Target, a DUF2007 domain-containing protein: MEVILYVKRENAEKLRNILLKDEVVSKANVIFKDAETMDKEGFYIRVMGDEEQCKKAIELSKDLAEEVTGEEREKILEIMRKEDEEMLSGFSGVFR

Starting antibody Fv, with heavy (HC) and light (LC) chains each numbered sequentially: VH: QVQLVQSGAEVKKPGSSVKVSCKASGGTYNYRIDHWVRQAPGQGLEYLGYIVDQLGKINYNEKFKGRVTITADKSTSTAYMELSSLRSEDTAVYYCARLEYNYDEPGEWYWGQGTMVTVSS VL: DVVMTQSPLSLPVTLGQPASISCRSSQSLVNDNGNTLLSWFQQRPGQSPRRLIFKVSNRDSGVPDRFSGSGSGTDFTLKISRVEAEDVGVYYCMQSMENPYTFGQGTKLEIK

Predicted complex (target, then binder):
């Protein structure tokens, strides 16, 4: 299960700390990507986990971030998945 | 900073199995890829495969596909490599290597200290 | 499997002098995106391997700039501009274009 959040840069560090300190969400995969890739200020946050983990991530972030849905969600996921594939190729680092 | 600590050396009989663990401590990134490599005494490096921790996505060297199993345990931050039907030519030092990754920045690579597996009759 | 062939296998070098290690693959390492999937590793005596260079010429974090990589397609070179005592060890090239990923035989660098 995957959830995409969007956070403005000014709130990103605070939200990162909230998510990574929570005992439920910190066991999910929580990954930040600069929203510049979509010509936006701030960060996208990819949360990959079970239903409980993803729901709690949304709940904890509701005052700081927005859930990304629809076409924007699918576009950012496509970008992220392409970067994942390049990184898996032979110990490659990803530089963007 | 992440440290990778592997399980201790093992002596095994032909036909048995070995399971090597690789436990991580520290780190700030949740995106983790664990690679496994081995080195027979006095010889070069041989790639075994990888696991993407959060997805359970696995890739094996087909030479070992029937005998190697790579797994991960998120709750303990530990990756495992199990090799079955051991032969004398499987005698080697087994290494884990982890990439902790975030988009937009170079990932950080960490290596375990190696685990000697000796297969003798 | 893709065969990676290194030359020389033994490389005695005078301290402070340059060193050059050649690596050749049995097939092109260029993927559909135009990236060339060739890496260089260093293994110091008694230590785990360490990645030095990825995608031909990109130095990994903390790797001194005296290490440089070059090449294209099937022919690659690792250069050390000025060999230091800590550079003693075995150097491996590795391809990650095709599964299984494969290493060269290694080049043992020694101070003479």
């Amino acid at each position: 299960m995957e959830v995409i959040l969007y956070v403005k840069r000014e709130n990103a560090e605070k939200l990162r700390n909230i998510l990574l300190k929570d005992e439920v969400v910190s066991k999910a995969n929580v990954i930040f990507k600069d929203a510049e890739t979509m010509d936006k200020e701030g960060f996208y946050i990819r949360v990959m986990g079970d239903e409980e983990q993803c729901k709690k991530a949304i709940e904890l972030s509701k005052d700081l971030a927005e859930e990304v849905t629809g076409e924007e969600r699918e576009k950012i996921l496509e970008i992220m998945r392409k970067e994942d594939e390049e990184m898996l190729s032979g110990f490659s680092g990803v530089f963007r | 900073q992440v440290q990778l600590v592997q399980s201790g050396a093992e002596v095994k009989k032909p036909g048995s199995s070995v399971k090597v663990s690789c436990k991580a401590s520290g780190g700030t990134y949740n995106y983790r890829i664990d690679h496994w490599v081995r080195q027979a005494p006095g010889q070069g490096l041989e790639y075994l495969g990888y696991i993407v921790d959060q997805l359970g996505k696995i890739n094996y060297n087909e030479k070992f596909k029937g005998r190697v199993t790579i797994t991960a345990d998120k709750s303990t931050s530990t990756a495992y490599m199990e090799l079955s039907s051991l032969r004398s030519e499987d005698t080697a030092v087994y290494y884990c290597a982890r990439l902790e990754y975030n988009y937009d920045e170079p990932g950080e690579w960490y290596w375990g200290q190696g685990t000697m597996v000796t297969v003798s009759s | 499997d893709v065969v990676m062939t290194q030359s020389p296998l033994s490389l005695p070098v005078t301290l402070g002098q340059p060193a050059s290690i050649s690596c050749r693959s049995s097939q092109s390492l260029v993927n559909d995106n135009g990236n060339t999937l060739l890496s260089w590793f260093q293994q110091r005596p008694g230590q785990s391997p360490r990645r030095l260079i990825f995608k031909v010429s990109n130095r990994d974090s903390g790797v001194p700039d005296r290490f440089s990589g070059s090449g294209s397609g099937t022919d690659f070179t690792l250069k050390i501009s000025r060999v230091e005592a800590e550079d003693v060890g075995v150097y491996y090239c590795m391809q990650s274009m095709e599964n299984p990923y494969t290493f060269g035989q290694g080049t043992k660098l020694e101070i003479k």

Every structure and binding outcome here comes from computation, not measurement.

## Mutant 1

What happens with HC Tyr31→Phe, Tyr101→Leu and Asp104→Tyr? HC Tyr31 hydrogen-bonds to target Asp84, Tyr101 contacts target Met87 and Val94, and Asp104 forms a salt bridge with target Lys33.

Prediction: Binding is reduced, so the starting design remains the baseline. The mutant cannot be placed reliably; removing polar groups may be the cause.

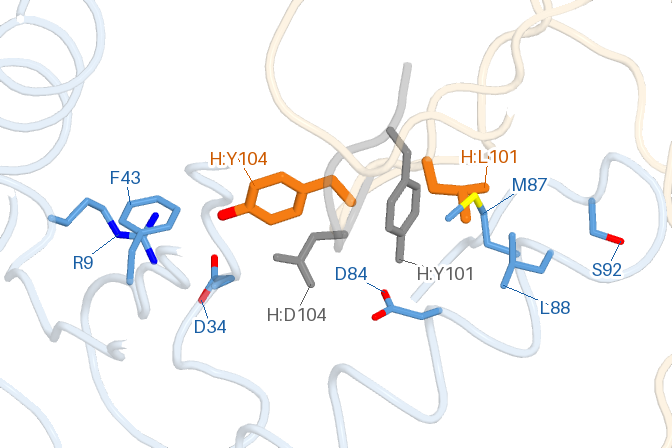
HC Asp104→Tyr and Tyr101→Leu are overlaid on the baseline pose near target Asp34 and Met87, with old side chains gray, new ones orange and target residues blue. In every panel, a dashed line is a polar contact in that particular model; a bond that most other predictions lack is treated as absent in the text.

## Mutant 2

How do HC Tyr101→Leu, LC Val30→Leu and LC Phe54→Tyr fare? HC Tyr101 touches target Met87 and Val94, LC Phe54 meets target Gly93, and LC Val30 has no consistent partner.

Prediction: Binding is essentially unchanged, and the baseline stays. HC Leu101 retains target Met87 and LC Tyr54 adds target Ser92, suggesting that HC position 101 can do without a ring.

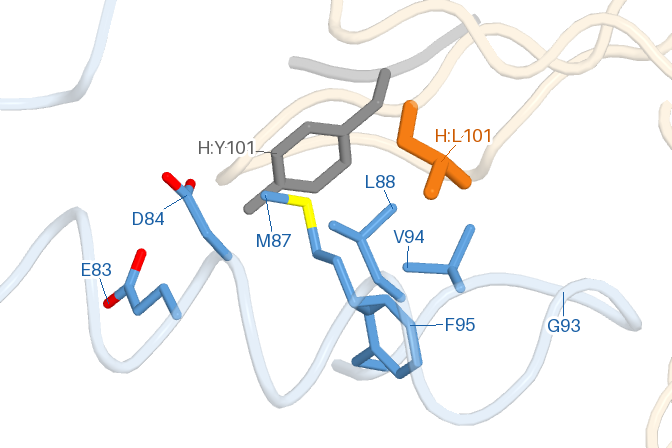
HC Tyr101→Leu is shown with target Met87 and Val94.

## Mutant 3

What follows from HC His35→Met and Asn102→Ser? The histidine contacts target Phe91, while the asparagine grazes target Ile31 and Phe32.

Prediction: Binding is improved, and both mutations join the baseline. HC Met35 keeps target Phe91, which now also meets HC Ile33 and Tyr50; HC Ser102 brushes target Phe95. A more hydrophobic pocket for Phe91 may help, though neither mutation is tested alone.

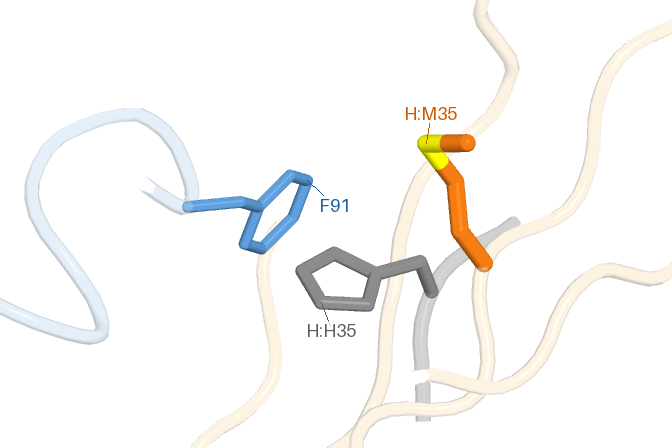
HC His35→Met is shown with target Phe91.

## Mutant 4

What do HC Val52→Tyr and Gln54→Leu do? The valine lightly touches target Leu88, and the glutamine rests against target Asn29.

Prediction: The pair greatly reduces binding, and no reliable complex emerges. Tyrosine may be too bulky here, and leucine offers target Asn29 no polar partner.

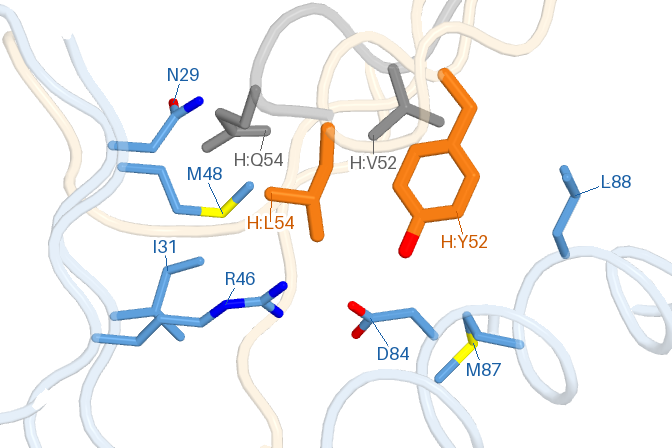
HC Val52→Tyr and Gln54→Leu appear with target Asn29 and Leu88.

## Mutant 5

What about HC Tyr103→Gln, HC Glu105→Leu and LC Leu37→Thr? The tyrosine contacts target Ile31, Lys33, Met80 and Glu83 and hydrogen-bonds to target Arg46 and Asp84. The other two only skim the target.

Prediction: Binding is sharply reduced, with no dependable pose. Losing the tyrosine is the likeliest cause, since glutamine lacks its broad surface and reach.

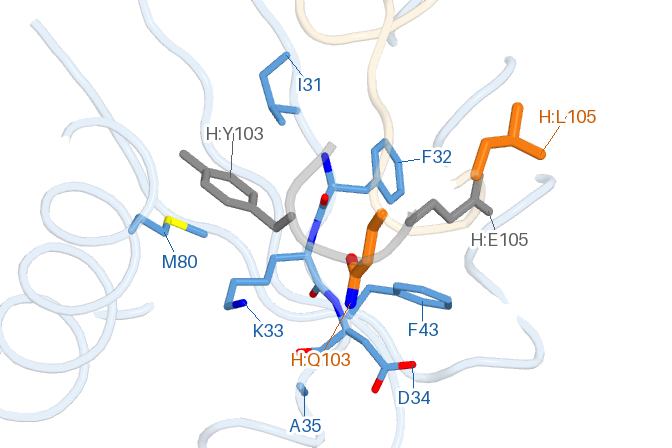
HC Tyr103→Gln and Glu105→Leu are overlaid on the baseline pose near target Ile31, Lys33 and Met80.

## Mutant 6

Do HC Val52→Leu and Glu105→Tyr alter binding? The old residues make glancing contact with target Leu88 and Phe95, respectively.

Prediction: Binding is about unchanged, so neither is kept. HC Leu52 meets target Leu88 more fully, apparently to little effect, while HC Tyr105 only grazes target Phe95.

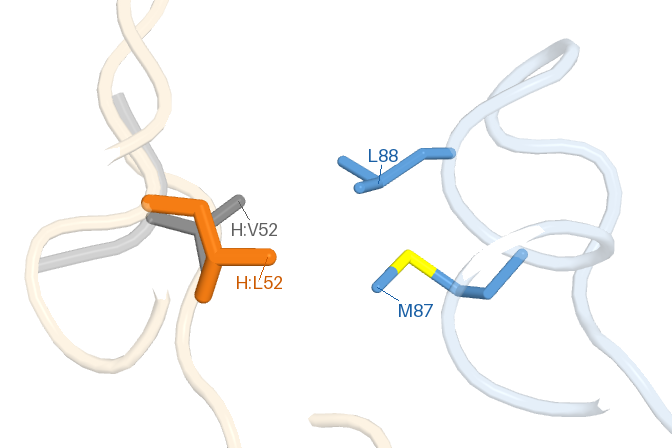
HC Val52→Leu is shown with target Met87 and Leu88.

## Mutant 7

What comes of HC Leu55→Asn and LC Lys55→Ser? The leucine lies against target Asp84, and the lysine against target Ser92.

Prediction: There is a large reduction in binding. The pose is uncertain, but both replacements offer less nonpolar surface, which may loosen these contacts.

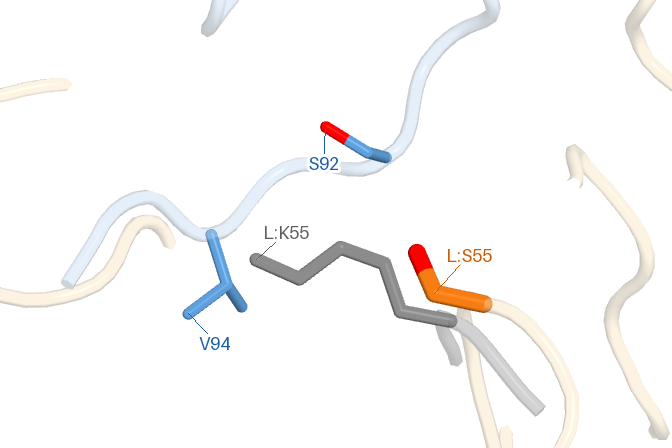
LC Lys55→Ser appears with target Ser92 and Val94.

## Mutant 8

How do HC Tyr101→Leu and Glu105→Tyr behave together? The old tyrosine contacts target Met87 and Phe95, and the glutamate brushes that same phenylalanine.

Prediction: Together they improve binding and enter the baseline. HC Leu101 contacts target Met87 and Ser92, HC Tyr105 forms a backbone-to-backbone hydrogen bond with target Gly93, and HC Tyr31 regains target Met87. Each mutation appears in an earlier neutral mutant, so the benefit may depend on context.

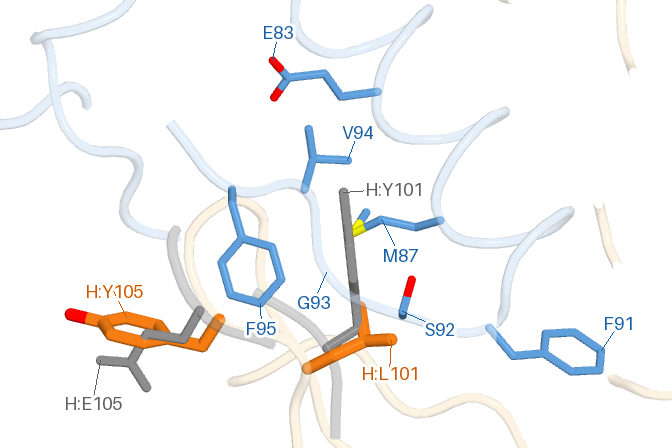
HC Tyr101→Leu and Glu105→Tyr are shown with target Met87, Ser92 and Gly93.

## Mutant 9

What happens with HC Val52→Leu, LC Asn33→Thr and LC Leu37→Val? In that order, the old residues touch target Leu88, hydrogen-bond to target Glu86 and touch target Ser89.

Prediction: Binding is improved, and all three are carried forward. The new residues keep the same partners, so these contacts do not explain the gain.

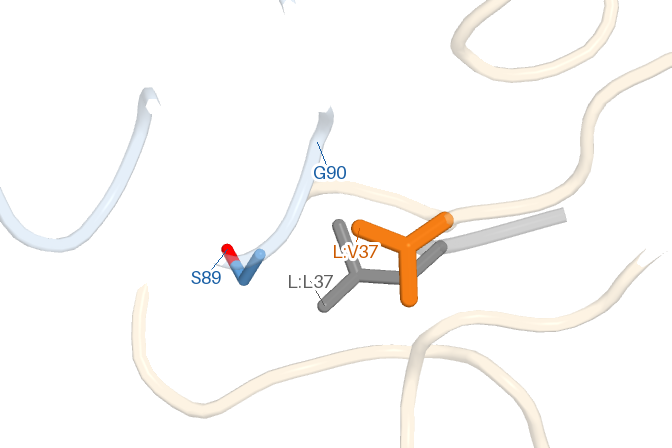
LC Leu37→Val appears with target Ser89 and Gly90.

## Mutant 10

How do HC Tyr31→Phe and Leu101→Ser fare? The tyrosine contacts target Ile31, Met48 and Met87 and hydrogen-bonds to target Arg46. The leucine touches target Met87 and Ser92.

Prediction: Binding is greatly reduced, leaving no trustworthy pose. The missing tyrosine hydroxyl, the loss of hydrophobic cover for target Met87, or both could be responsible.

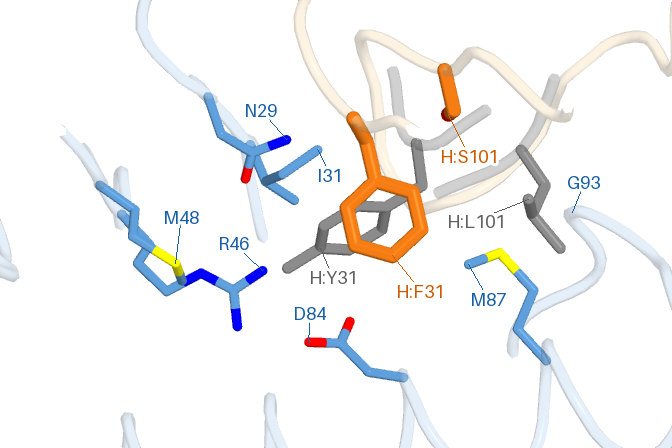
HC Tyr31→Phe and Leu101→Ser are shown with target Arg46, Met48 and Met87.

## Mutant 11

What do HC Asn30→Gly and LC Asn31→Ser do? HC Asn30 grazes target Ile31, while LC Asn31 hydrogen-bonds to target Glu86.

Prediction: They strongly reduce binding. HC Gly30 keeps its faint contact, but LC Ser31 disengages, and LC Thr33 and Asn35 also lose their bonds to target Glu86. This suggests that the loop's hydrogen bonds depend on one another.

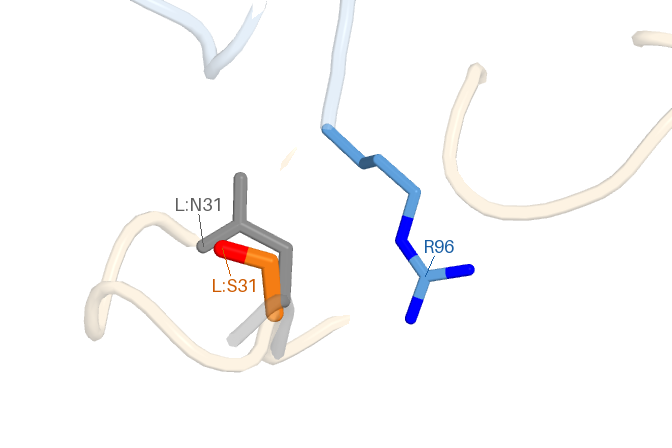
LC Asn31→Ser is shown with target Arg96, the baseline antibody overlaid on the mutant's pose.

## Mutant 12

What about HC Arg32→Ile, Asp104→Glu and Tyr105→Arg? The aspartate contacts target Lys33 and hydrogen-bonds to the backbone of target Asp34. HC Arg32 skims target Asn29, and HC Tyr105 skims target Gly93 and Val94.

Prediction: Binding is much reduced, and the complex is poorly defined. Glutamate's extra length might disrupt the backbone bond, though either other mutation could contribute.

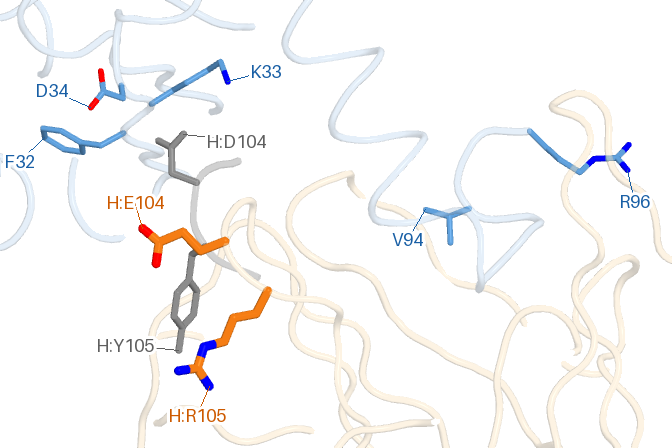
HC Asp104→Glu and Tyr105→Arg appear with target Lys33, Asp34 and Val94.

## Mutant 13

What follows from HC Lys57→Gln, Leu101→His and Ser102→Arg? The lysine forms a salt bridge with target Glu85, the leucine contacts target Met87 and Ser92, and the serine lightly touches target Ile31, Phe32, Met87 and Gly93.

Prediction: A large reduction in binding results, without a reliable pose. Plausible causes are the lost charge pair, a polar ring beside target Met87, and crowding by arginine.

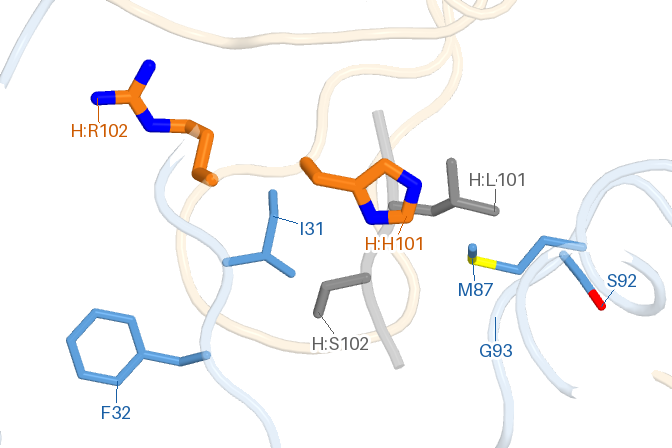
HC Leu101→His and Ser102→Arg are overlaid on the baseline pose near target Ile31, Phe32 and Met87.

## Mutant 14

Do HC Leu101→Ile and LC Phe54→Val alter binding? Both old residues touch target Ser92, and the leucine also meets target Met87.

Prediction: Binding remains roughly unchanged, and the baseline stays. These contacts persist and HC Ile101 adds target Gly93, so both sites seem to tolerate another hydrophobic shape.

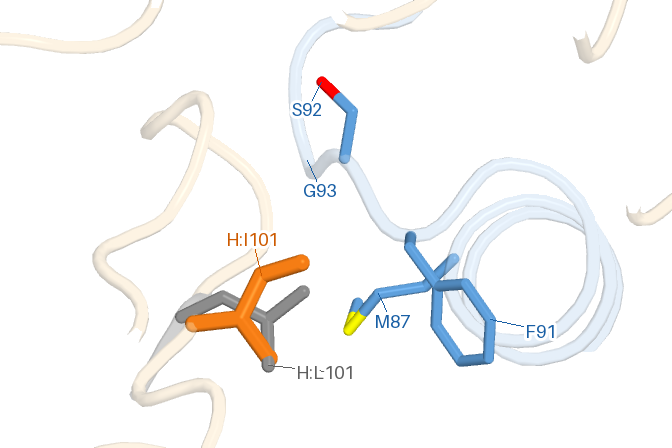
HC Leu101→Ile is shown with target Met87, Ser92 and Gly93.

## Mutant 15

What comes of HC Leu52→Met and Ser102→Ala? The leucine rests on target Leu88, while the serine brushes target Ile31, Phe32, Met87 and Gly93.

Prediction: Binding is greatly reduced. HC Met52 retains target Leu88, but HC Ala102 has no stable contact and the antibody shifts. HC Ile33 and Tyr50 lose target Leu88, and HC Lys57 loses its salt bridge, probably outweighing a new hydrogen bond from LC Ser96 to target Gly90.

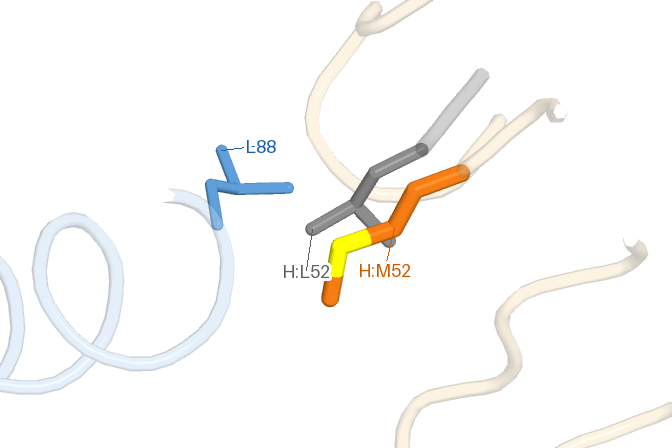
HC Leu52→Met appears with target Leu88.

## What the predictions favor

Mutant 9 is the best design, with predicted binding greatly improved over the start. It carries HC His35→Met, Val52→Leu, Tyr101→Leu, Asn102→Ser and Glu105→Tyr, plus LC Asn33→Thr and Leu37→Val.

Its sequence: VH: QVQLVQSGAEVKKPGSSVKVSCKASGGTYNYRIDMWVRQAPGQGLEYLGYILDQLGKINYNEKFKGRVTITADKSTSTAYMELSSLRSEDTAVYYCARLELSYDYPGEWYWGQGTMVTVSS VL: DVVMTQSPLSLPVTLGQPASISCRSSQSLVNDTGNTVLSWFQQRPGQSPRRLIFKVSNRDSGVPDRFSGSGSGTDFTLKISRVEAEDVGVYYCMQSMENPYTFGQGTKLEIK

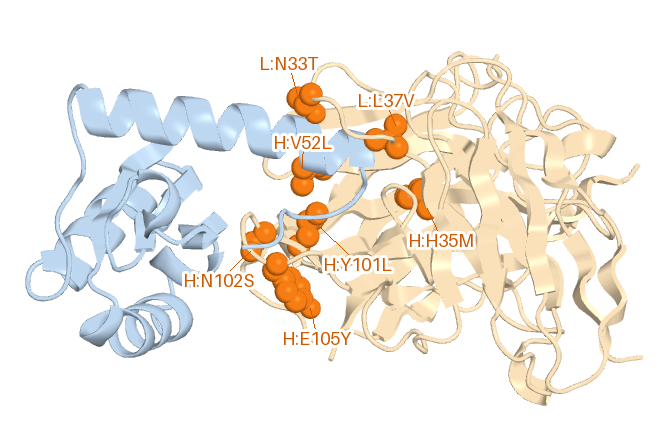
The final complex shows the target in pale blue, the antibody in pale orange and the mutated side chains as orange spheres.

The predictions favor hydrophobic side chains around target Met87, Leu88 and Phe91. HC Ile33, Met35, Tyr50, Leu99 and Trp109 surround Phe91 together with LC Met94 and Tyr101. Leucine at HC 52 suits Leu88, and leucine or isoleucine at HC 101 suits Met87.

Around this core, they favor polar partners: HC Tyr31 and Tyr103 for target Arg46, HC Tyr103 also for target Asp84, HC Asp104 for the backbone of target Asp34, HC Lys57 for target Glu85, and LC Asn31, Thr33, Asn35 and Lys55 for target Glu86.

They disfavor stripping away these polar groups, placing serine or histidine at HC 101, placing tyrosine or methionine at HC 52, and replacing HC Ser102 with alanine or arginine. Because every mutant combines mutations, each single-position preference remains an inference.